Interviewer: What surface does this binder cover?

Designer: A sheet face and nearby loops of a DUF4873 domain-containing protein from Pseudonocardia, where charged side chains lie among valines, prolines and a tryptophan. All structures and binding effects here are model predictions, so experiments might disagree.

Interviewer: The target sequence is MDEDDYAGPATVEVAGRELAVWARMVAVFEPTDGQTHWSGRLNSDHTLHELLDGSSTEITLRTTDGRATGKIGDPDPWGRYRVTGTGHPPFPPAPFPPAPVPLS

The starting 79-residue minibinder is PSQERRLRALKQVERIMKETGSVSARNLAEFSSLIKVFEKSGSINDFIRAMNFAWNAAMSKRLRKELYLFFDDFEDLLQ

The predicted pose of the binder on its target:
């Protein structure tokens, strides 16, 4: 149902500006390169649209307990901007889960 | 939604496939072909065919999680 690892407020630093945005993000450890990859969507924002004007550029994305550098790309059909990065994601890790429960 | 919105959605899925490297070259080529079919026809059925192919070709956890972010608003593209 909810597949997000993070959904909530964030700050994007782009083109010398800081913008408050709403972000939905996921992170996955990729065994083929041994890296964690994170990606997400930033809700549509008029100022963000004006700053980017269709270009892809480096950004810093922050939440309460995390920050990371990444890239921002073209908006989707809903005007949301795709962000991506490698390494530690810009959001706090999920709480440590309880020990796995065997199926049976 | 317009044909333009649907085409942009398919193109973004194609970009994600290329960036993640998690889809075989054969499957990527087939998906690209299905996008071209939809681009010419504008048909909602061709759009659905392409999106279903992408979903079924998405074997990696990374690609599926990315597509879930994208597909939450998928119904809006079917209107």
């Amino acid at each position: 149902m909810d597949e997000d690892d993070y959904a909530g407020p964030a700050t994007v630093e782009v083109a010398g500006r800081e913008l408050a945005v709403w972000a939905r993000m996921v992170a996955v450890f990729e065994p083929t390169d041994g890296q964690t990859h994170w990606s997400g969507r930033l809700n549509s924002d008029h100022t963000l649209h004006e700053l980017l004007d269709g270009s892809s550029t480096e950004i810093t994305l922050r939440t309460t307990d995390g920050r990371a550098t990444g890239k921002i790309g073209d908006p989707d059909p809903w005007g949301r901007y795709r962000v991506t990065g490698t390494g530690h994601p810009p959001f706090p890790p999920a709480p440590f889960p309880p020990a796995p429960v065997p199926l049976s | 939604p317009s044909q333009e919105r649907r085409l942009r959605a398919l193109k973004q899925v194609e970009r994600i496939m290329k960036e993640t490297g998690s889809v075989s070259a054969r499957n990527l080529a087939e998906f690209s072909s299905l996008i071209k079919v939809f681009e010419k026809s504008g048909s909602i059925n061709d759009f659905i065919r392409a999106m279903n192919f992408a979903w079924n070709a998405a074997m990696s956890k990374r690609l599926r999680k990315e597509l879930y972010l994208f597909f939450d608003d998928f119904e809006d593209l079917l209107q």

True or false: with Glu66→Ser, the binder is predicted to bind less well than the starting design.

Designer: True, and the model cannot place it reliably. The binder's Glu66, in helix 4, hydrogen-bonds to target Ser39 and forms a salt bridge with target Arg82. Serine is uncharged and probably too short to bridge them. We keep the starting design as the incumbent, our best so far.

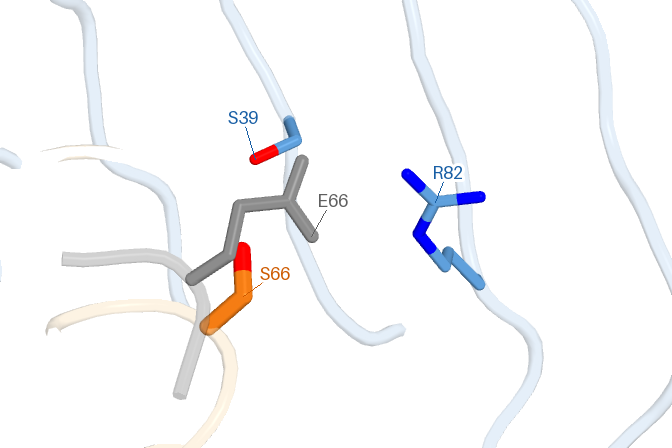
Glu66→Ser laid onto the earlier pose near target Ser39 and Arg82, with the old side chain gray, the new one orange and target residues blue. In every panel, a dashed line is a polar contact in that particular model; the text counts only contacts that most of the models share.

Interviewer: Would you expect Glu19→Leu to loosen the binder's hold?

Designer: Yes, the predicted hold loosens, and the pose becomes uncertain. Glu19 also pairs with target Arg82, reaching from helix 1. Leucine cannot replace that charge, which likely explains the loss. Glutamate stays.

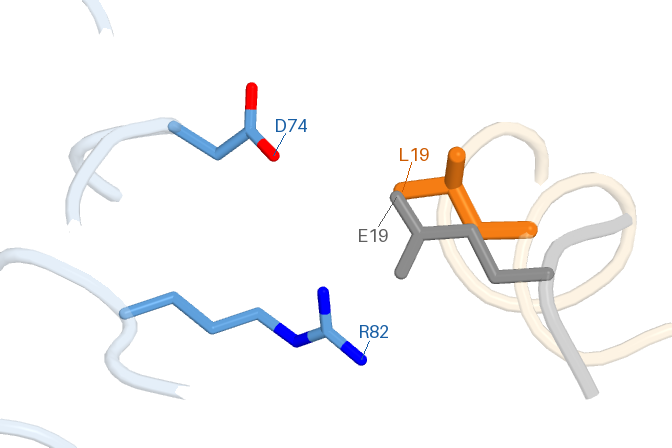
Glu19→Leu beside target Asp74 and Arg82.

Interviewer: How does binding shift, if at all, with Phe74→Leu?

Designer: It hardly shifts in the prediction. Either side chain, in helix 5, only grazes target Trp78, so little seems at stake. The binder's Gln12 gains a hydrogen bond to the backbone of target Pro75, without evident benefit. The incumbent stands.

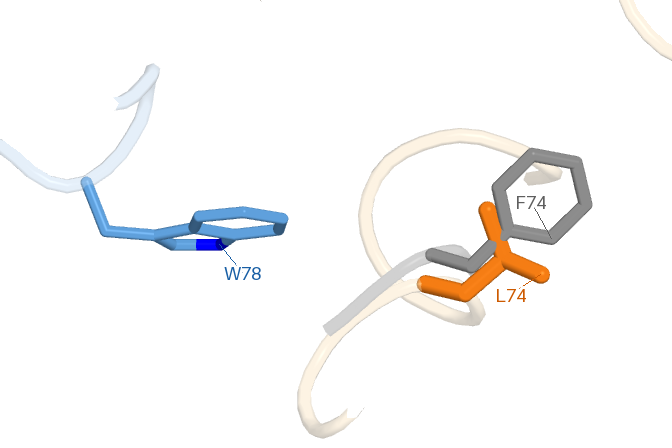
Phe74→Leu near target Trp78.

Interviewer: Say we engineer in Glu19→Arg. Gain, loss or no real change?

Designer: A predicted loss, with no dependable pose. The swap puts a positive charge where glutamate pairs with target Arg82, presumably turning attraction into repulsion. We leave it out.

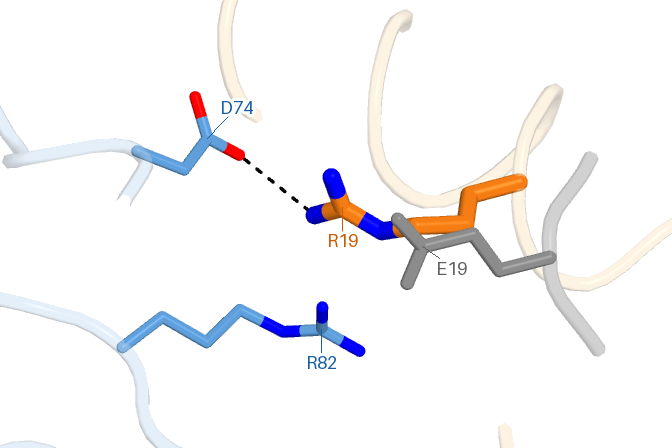
Glu19→Arg beside target Asp74 and Arg82.

Interviewer: Does the Gln12→Phe variant show enhanced affinity over the incumbent?

Designer: Yes, computed affinity is enhanced. In helix 1, glutamine hydrogen-bonds to target Arg41 and the backbone of target Asp74, and touches target Asp76. Phenylalanine instead lies against the target's Pro75, Asp76 and Arg82. A broad ring may suit that patch better than an amide, as proline rings and arginine both stack well with aromatics.

The binder's Leu69 and Phe70 also gain backbone hydrogen bonds to target Arg41 and Arg80, respectively, while its Ala9, Lys61 and Phe70 lose some packing. This variant becomes the incumbent.

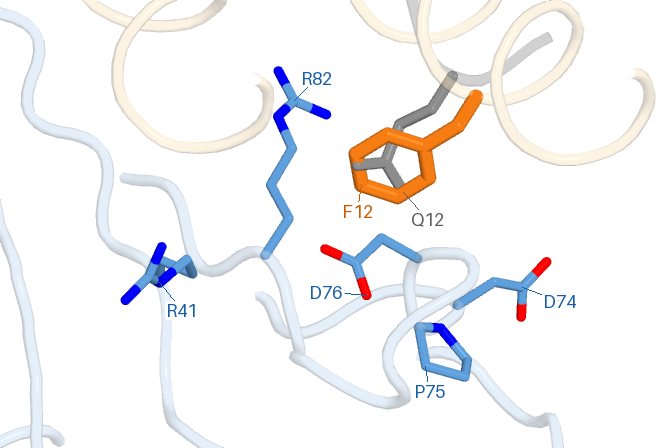
Gln12→Phe among target Arg41, Asp74, Pro75, Asp76 and Arg82.

Interviewer: Does the Arg15→Lys variant lose affinity?

Designer: No, predicted affinity is preserved. Both residues form a salt bridge from helix 1 to target Asp74, suggesting that either positive group serves. With no clear gain, we keep arginine.

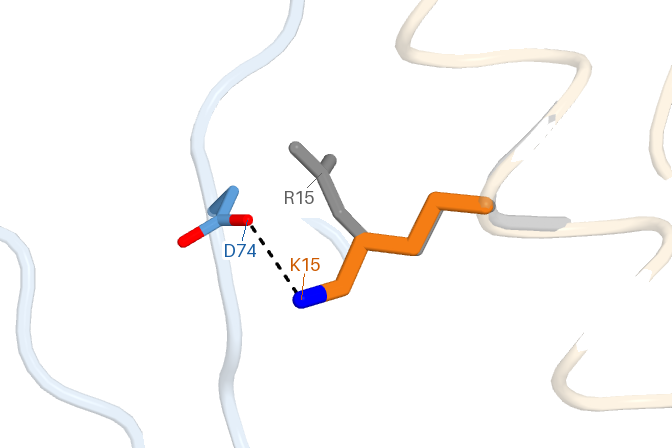
Arg15→Lys beside target Asp74.

Interviewer: True or false: Glu19→Arg, now alongside Phe12, is expected to bind less well than the incumbent.

Designer: True, far less well, and the model finds no convincing placement. The salt bridge to target Arg82 is again forfeited, and Phe12 evidently cannot compensate. Glu19 remains.

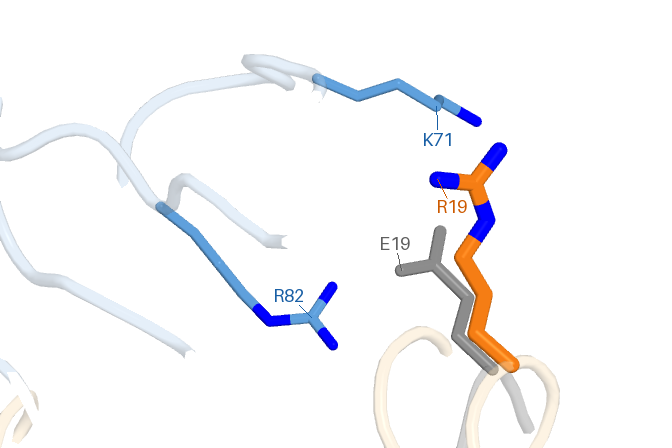
Glu19→Arg laid onto the earlier pose near target Lys71 and Arg82.

Interviewer: Would you expect Arg5→Lys to loosen the hold?

Designer: No, the modelled hold tightens. In the incumbent, Arg5 of helix 1 merely brushes the target's loop residues Pro77 and Trp78, whereas lysine settles against both. Its slimmer tip may let the hydrocarbon chain fit those rings better. Elsewhere, the binder's Lys61 regains target Val28, and its Leu69 leaves target Val26. We carry Lys5 forward with Phe12.

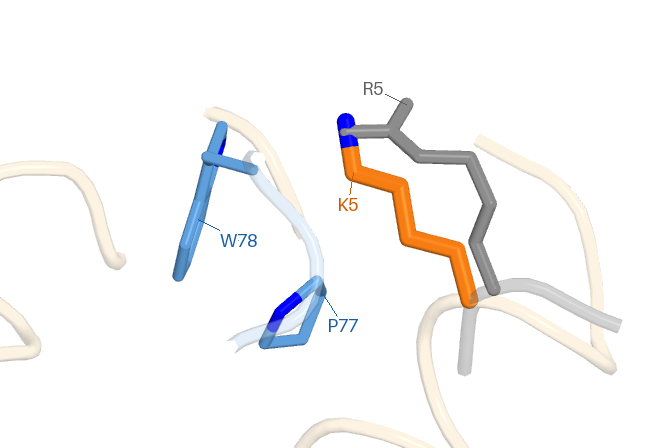
Arg5→Lys beside target Pro77 and Trp78.

Interviewer: Can you tell me how binding shifts with Leu77→Ala?

Designer: It shifts downward in the prediction. Leucine in helix 5 rests against target Trp78, while alanine makes no lasting contact with the target. The binder's Ala9 picks up that tryptophan and other contacts rearrange, but this apparently fails to replace the larger hydrophobic side chain. Leucine stays.

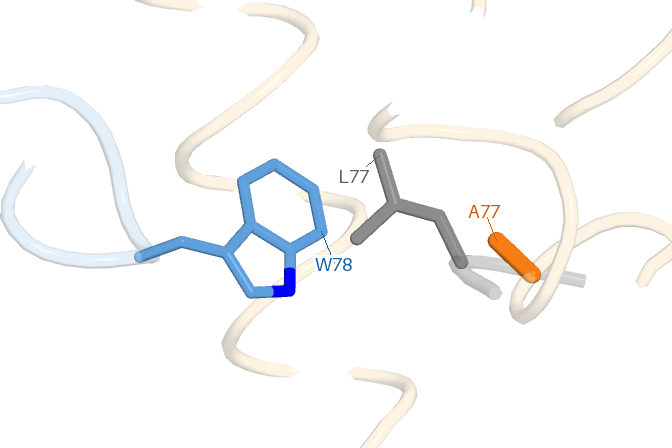
Leu77→Ala near target Trp78.

Interviewer: Say we introduce Lys65→Ser. Gain, loss or no real change?

Designer: No real change is predicted. Lysine, in helix 4, forms a salt bridge with target Asp5, lies across target Val26 and Val28, and hydrogen-bonds to the backbone of target Ala27. Serine just skims the valines, while the binder's Leu69 gains contact with target Ser39. The contacts don't explain why losing so much costs so little. The incumbent is unchanged.

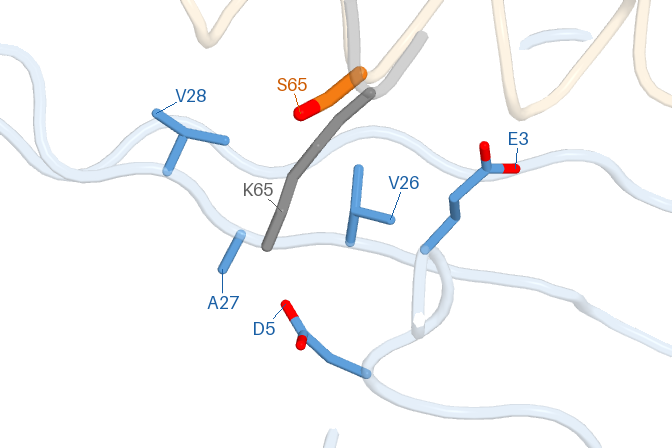
Lys65→Ser near target Glu3, Asp5, Val26, Ala27 and Val28.

Interviewer: Does Phe12→Asn enhance affinity?

Designer: No, predicted affinity is greatly diminished, and the pose is unreliable. A small polar amide probably cannot cover the target's Pro75, Asp76 and Arg82 as the ring does. We retain phenylalanine.

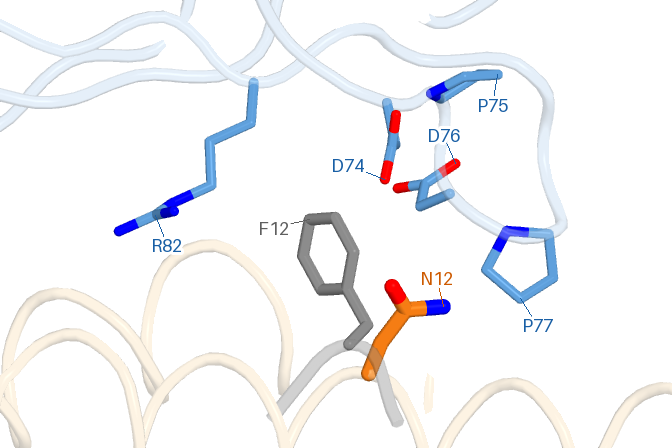
Phe12→Asn among target Asp74, Pro75, Asp76, Pro77 and Arg82.

Interviewer: Does the Lys61→Leu variant lose affinity?

Designer: No, computed affinity holds about level. Both side chains lean from helix 4 onto target Val28, so the positive charge seems dispensable. Lysine stays, since leucine adds no clear advantage.

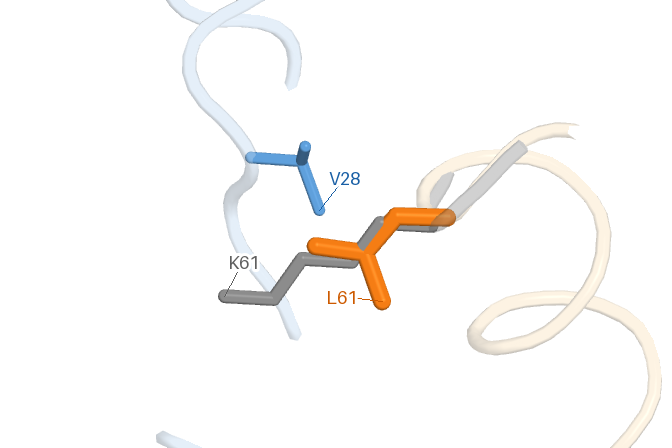
Lys61→Leu beside target Val28.

Interviewer: True or false: with Glu66→Arg, predicted binding falls below the incumbent's.

Designer: True, by a wide margin, with no trustworthy pose. Glutamate nestles against target Ser39, hydrogen-bonds to it and pairs with target Arg82. Arginine would bring bulk and a like charge there. Together with the serine result, this suggests the site wants an acid, and Glu66 stays.

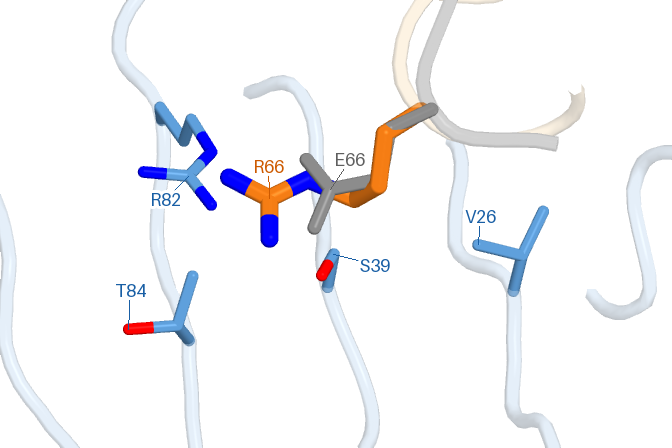
Glu66→Arg laid onto the earlier pose near target Val26, Ser39, Arg82 and Thr84.

Interviewer: Would you expect Phe12→Lys to loosen the hold?

Designer: Yes, the predicted hold loosens sharply, and the binder's placement is in doubt. The target has aspartates nearby, but lysine lacks the ring's flat face and may be repelled by target Arg82. With glutamine and asparagine also trailing phenylalanine, broad packing seems to matter more than polar pairing here. Phe12 remains.

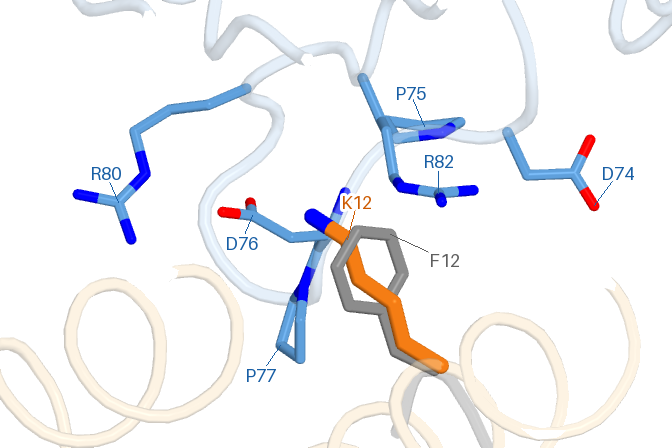
Phe12→Lys laid onto the earlier pose near target Asp74, Pro75, Asp76, Pro77, Arg80 and Arg82.

Interviewer: How does binding shift, if at all, with Lys61→Glu?

Designer: Downward, according to the model. Glutamate still touches target Val28, so the contacts don't account for it. Since neutral leucine is tolerated, a negative charge may be unwelcome on this acid-rich target. We keep lysine.

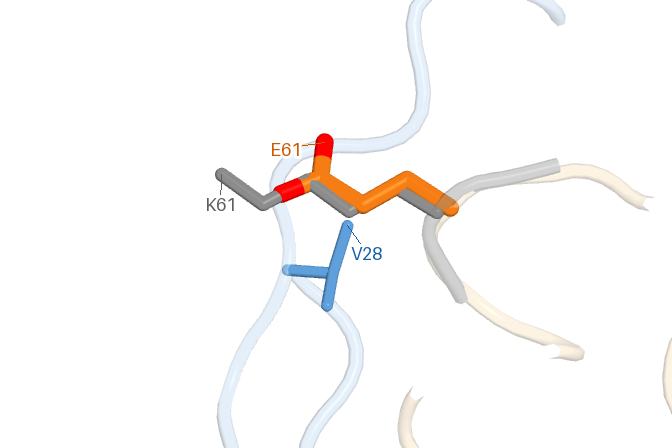
Lys61→Glu beside target Val28.

Interviewer: Say we put in Phe70→His. Gain, loss or no real change?

Designer: A predicted gain. Phenylalanine, in helix 4, sits against the target's Arg41, Asp76, Tyr81 and Arg82, with a backbone hydrogen bond to target Arg80. Histidine gives up Tyr81, keeps the rest and adds a hydrogen bond to target Asp76. A polar ring plausibly suits these charged surroundings, since it can both pack and donate a hydrogen bond. The binder's Arg15 also gains packing against target Asp74, and its own Asp76 now hydrogen-bonds to target Trp78. We adopt the swap.

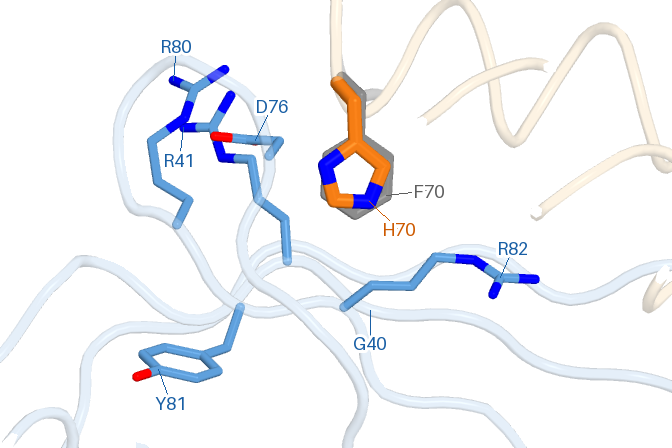
Phe70→His among target Gly40, Arg41, Asp76, Arg80, Tyr81 and Arg82.

Interviewer: Which design is best overall?

Designer: The one with Arg5→Lys/Gln12→Phe/Phe70→His. It is predicted to bind far better than the start, with a confidently modelled interface. Its sequence is PSQEKRLRALKFVERIMKETGSVSARNLAEFSSLIKVFEKSGSINDFIRAMNFAWNAAMSKRLRKELYLHFDDFEDLLQ

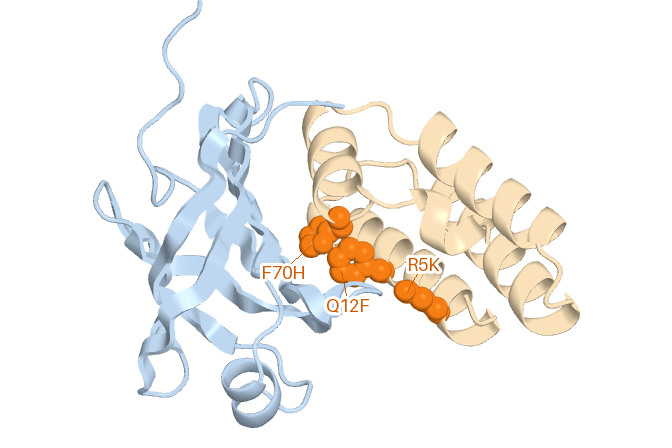
The final complex, with the target pale blue, the binder pale orange and the side chains changed by Arg5→Lys/Gln12→Phe/Phe70→His as orange spheres.

Interviewer: What does this target want from a binder?

Designer: The predictions favor building around target Arg82, with glutamates at binder positions 19 and 66 to pair with it. Beside it they favor rings: phenylalanine at binder position 12, over target Pro75, and histidine at 70, hydrogen-bonding to target Asp76. The target's Pro77–Trp78 loop suits lysine at binder position 5, with leucine at 77 against the tryptophan.

Binder position 15 takes either arginine or lysine opposite target Asp74, and positions 65 and 74 tolerate the smaller residues tried. The binder's Leu69 lies across the sheet and its Asp72 pairs with target arginines, though neither is tested by a swap.

In the binder, the predictions argue against removing or reversing the charge at 19 or 66, putting polar or positive side chains at 12, shrinking 77 to alanine, or placing an acid at 61.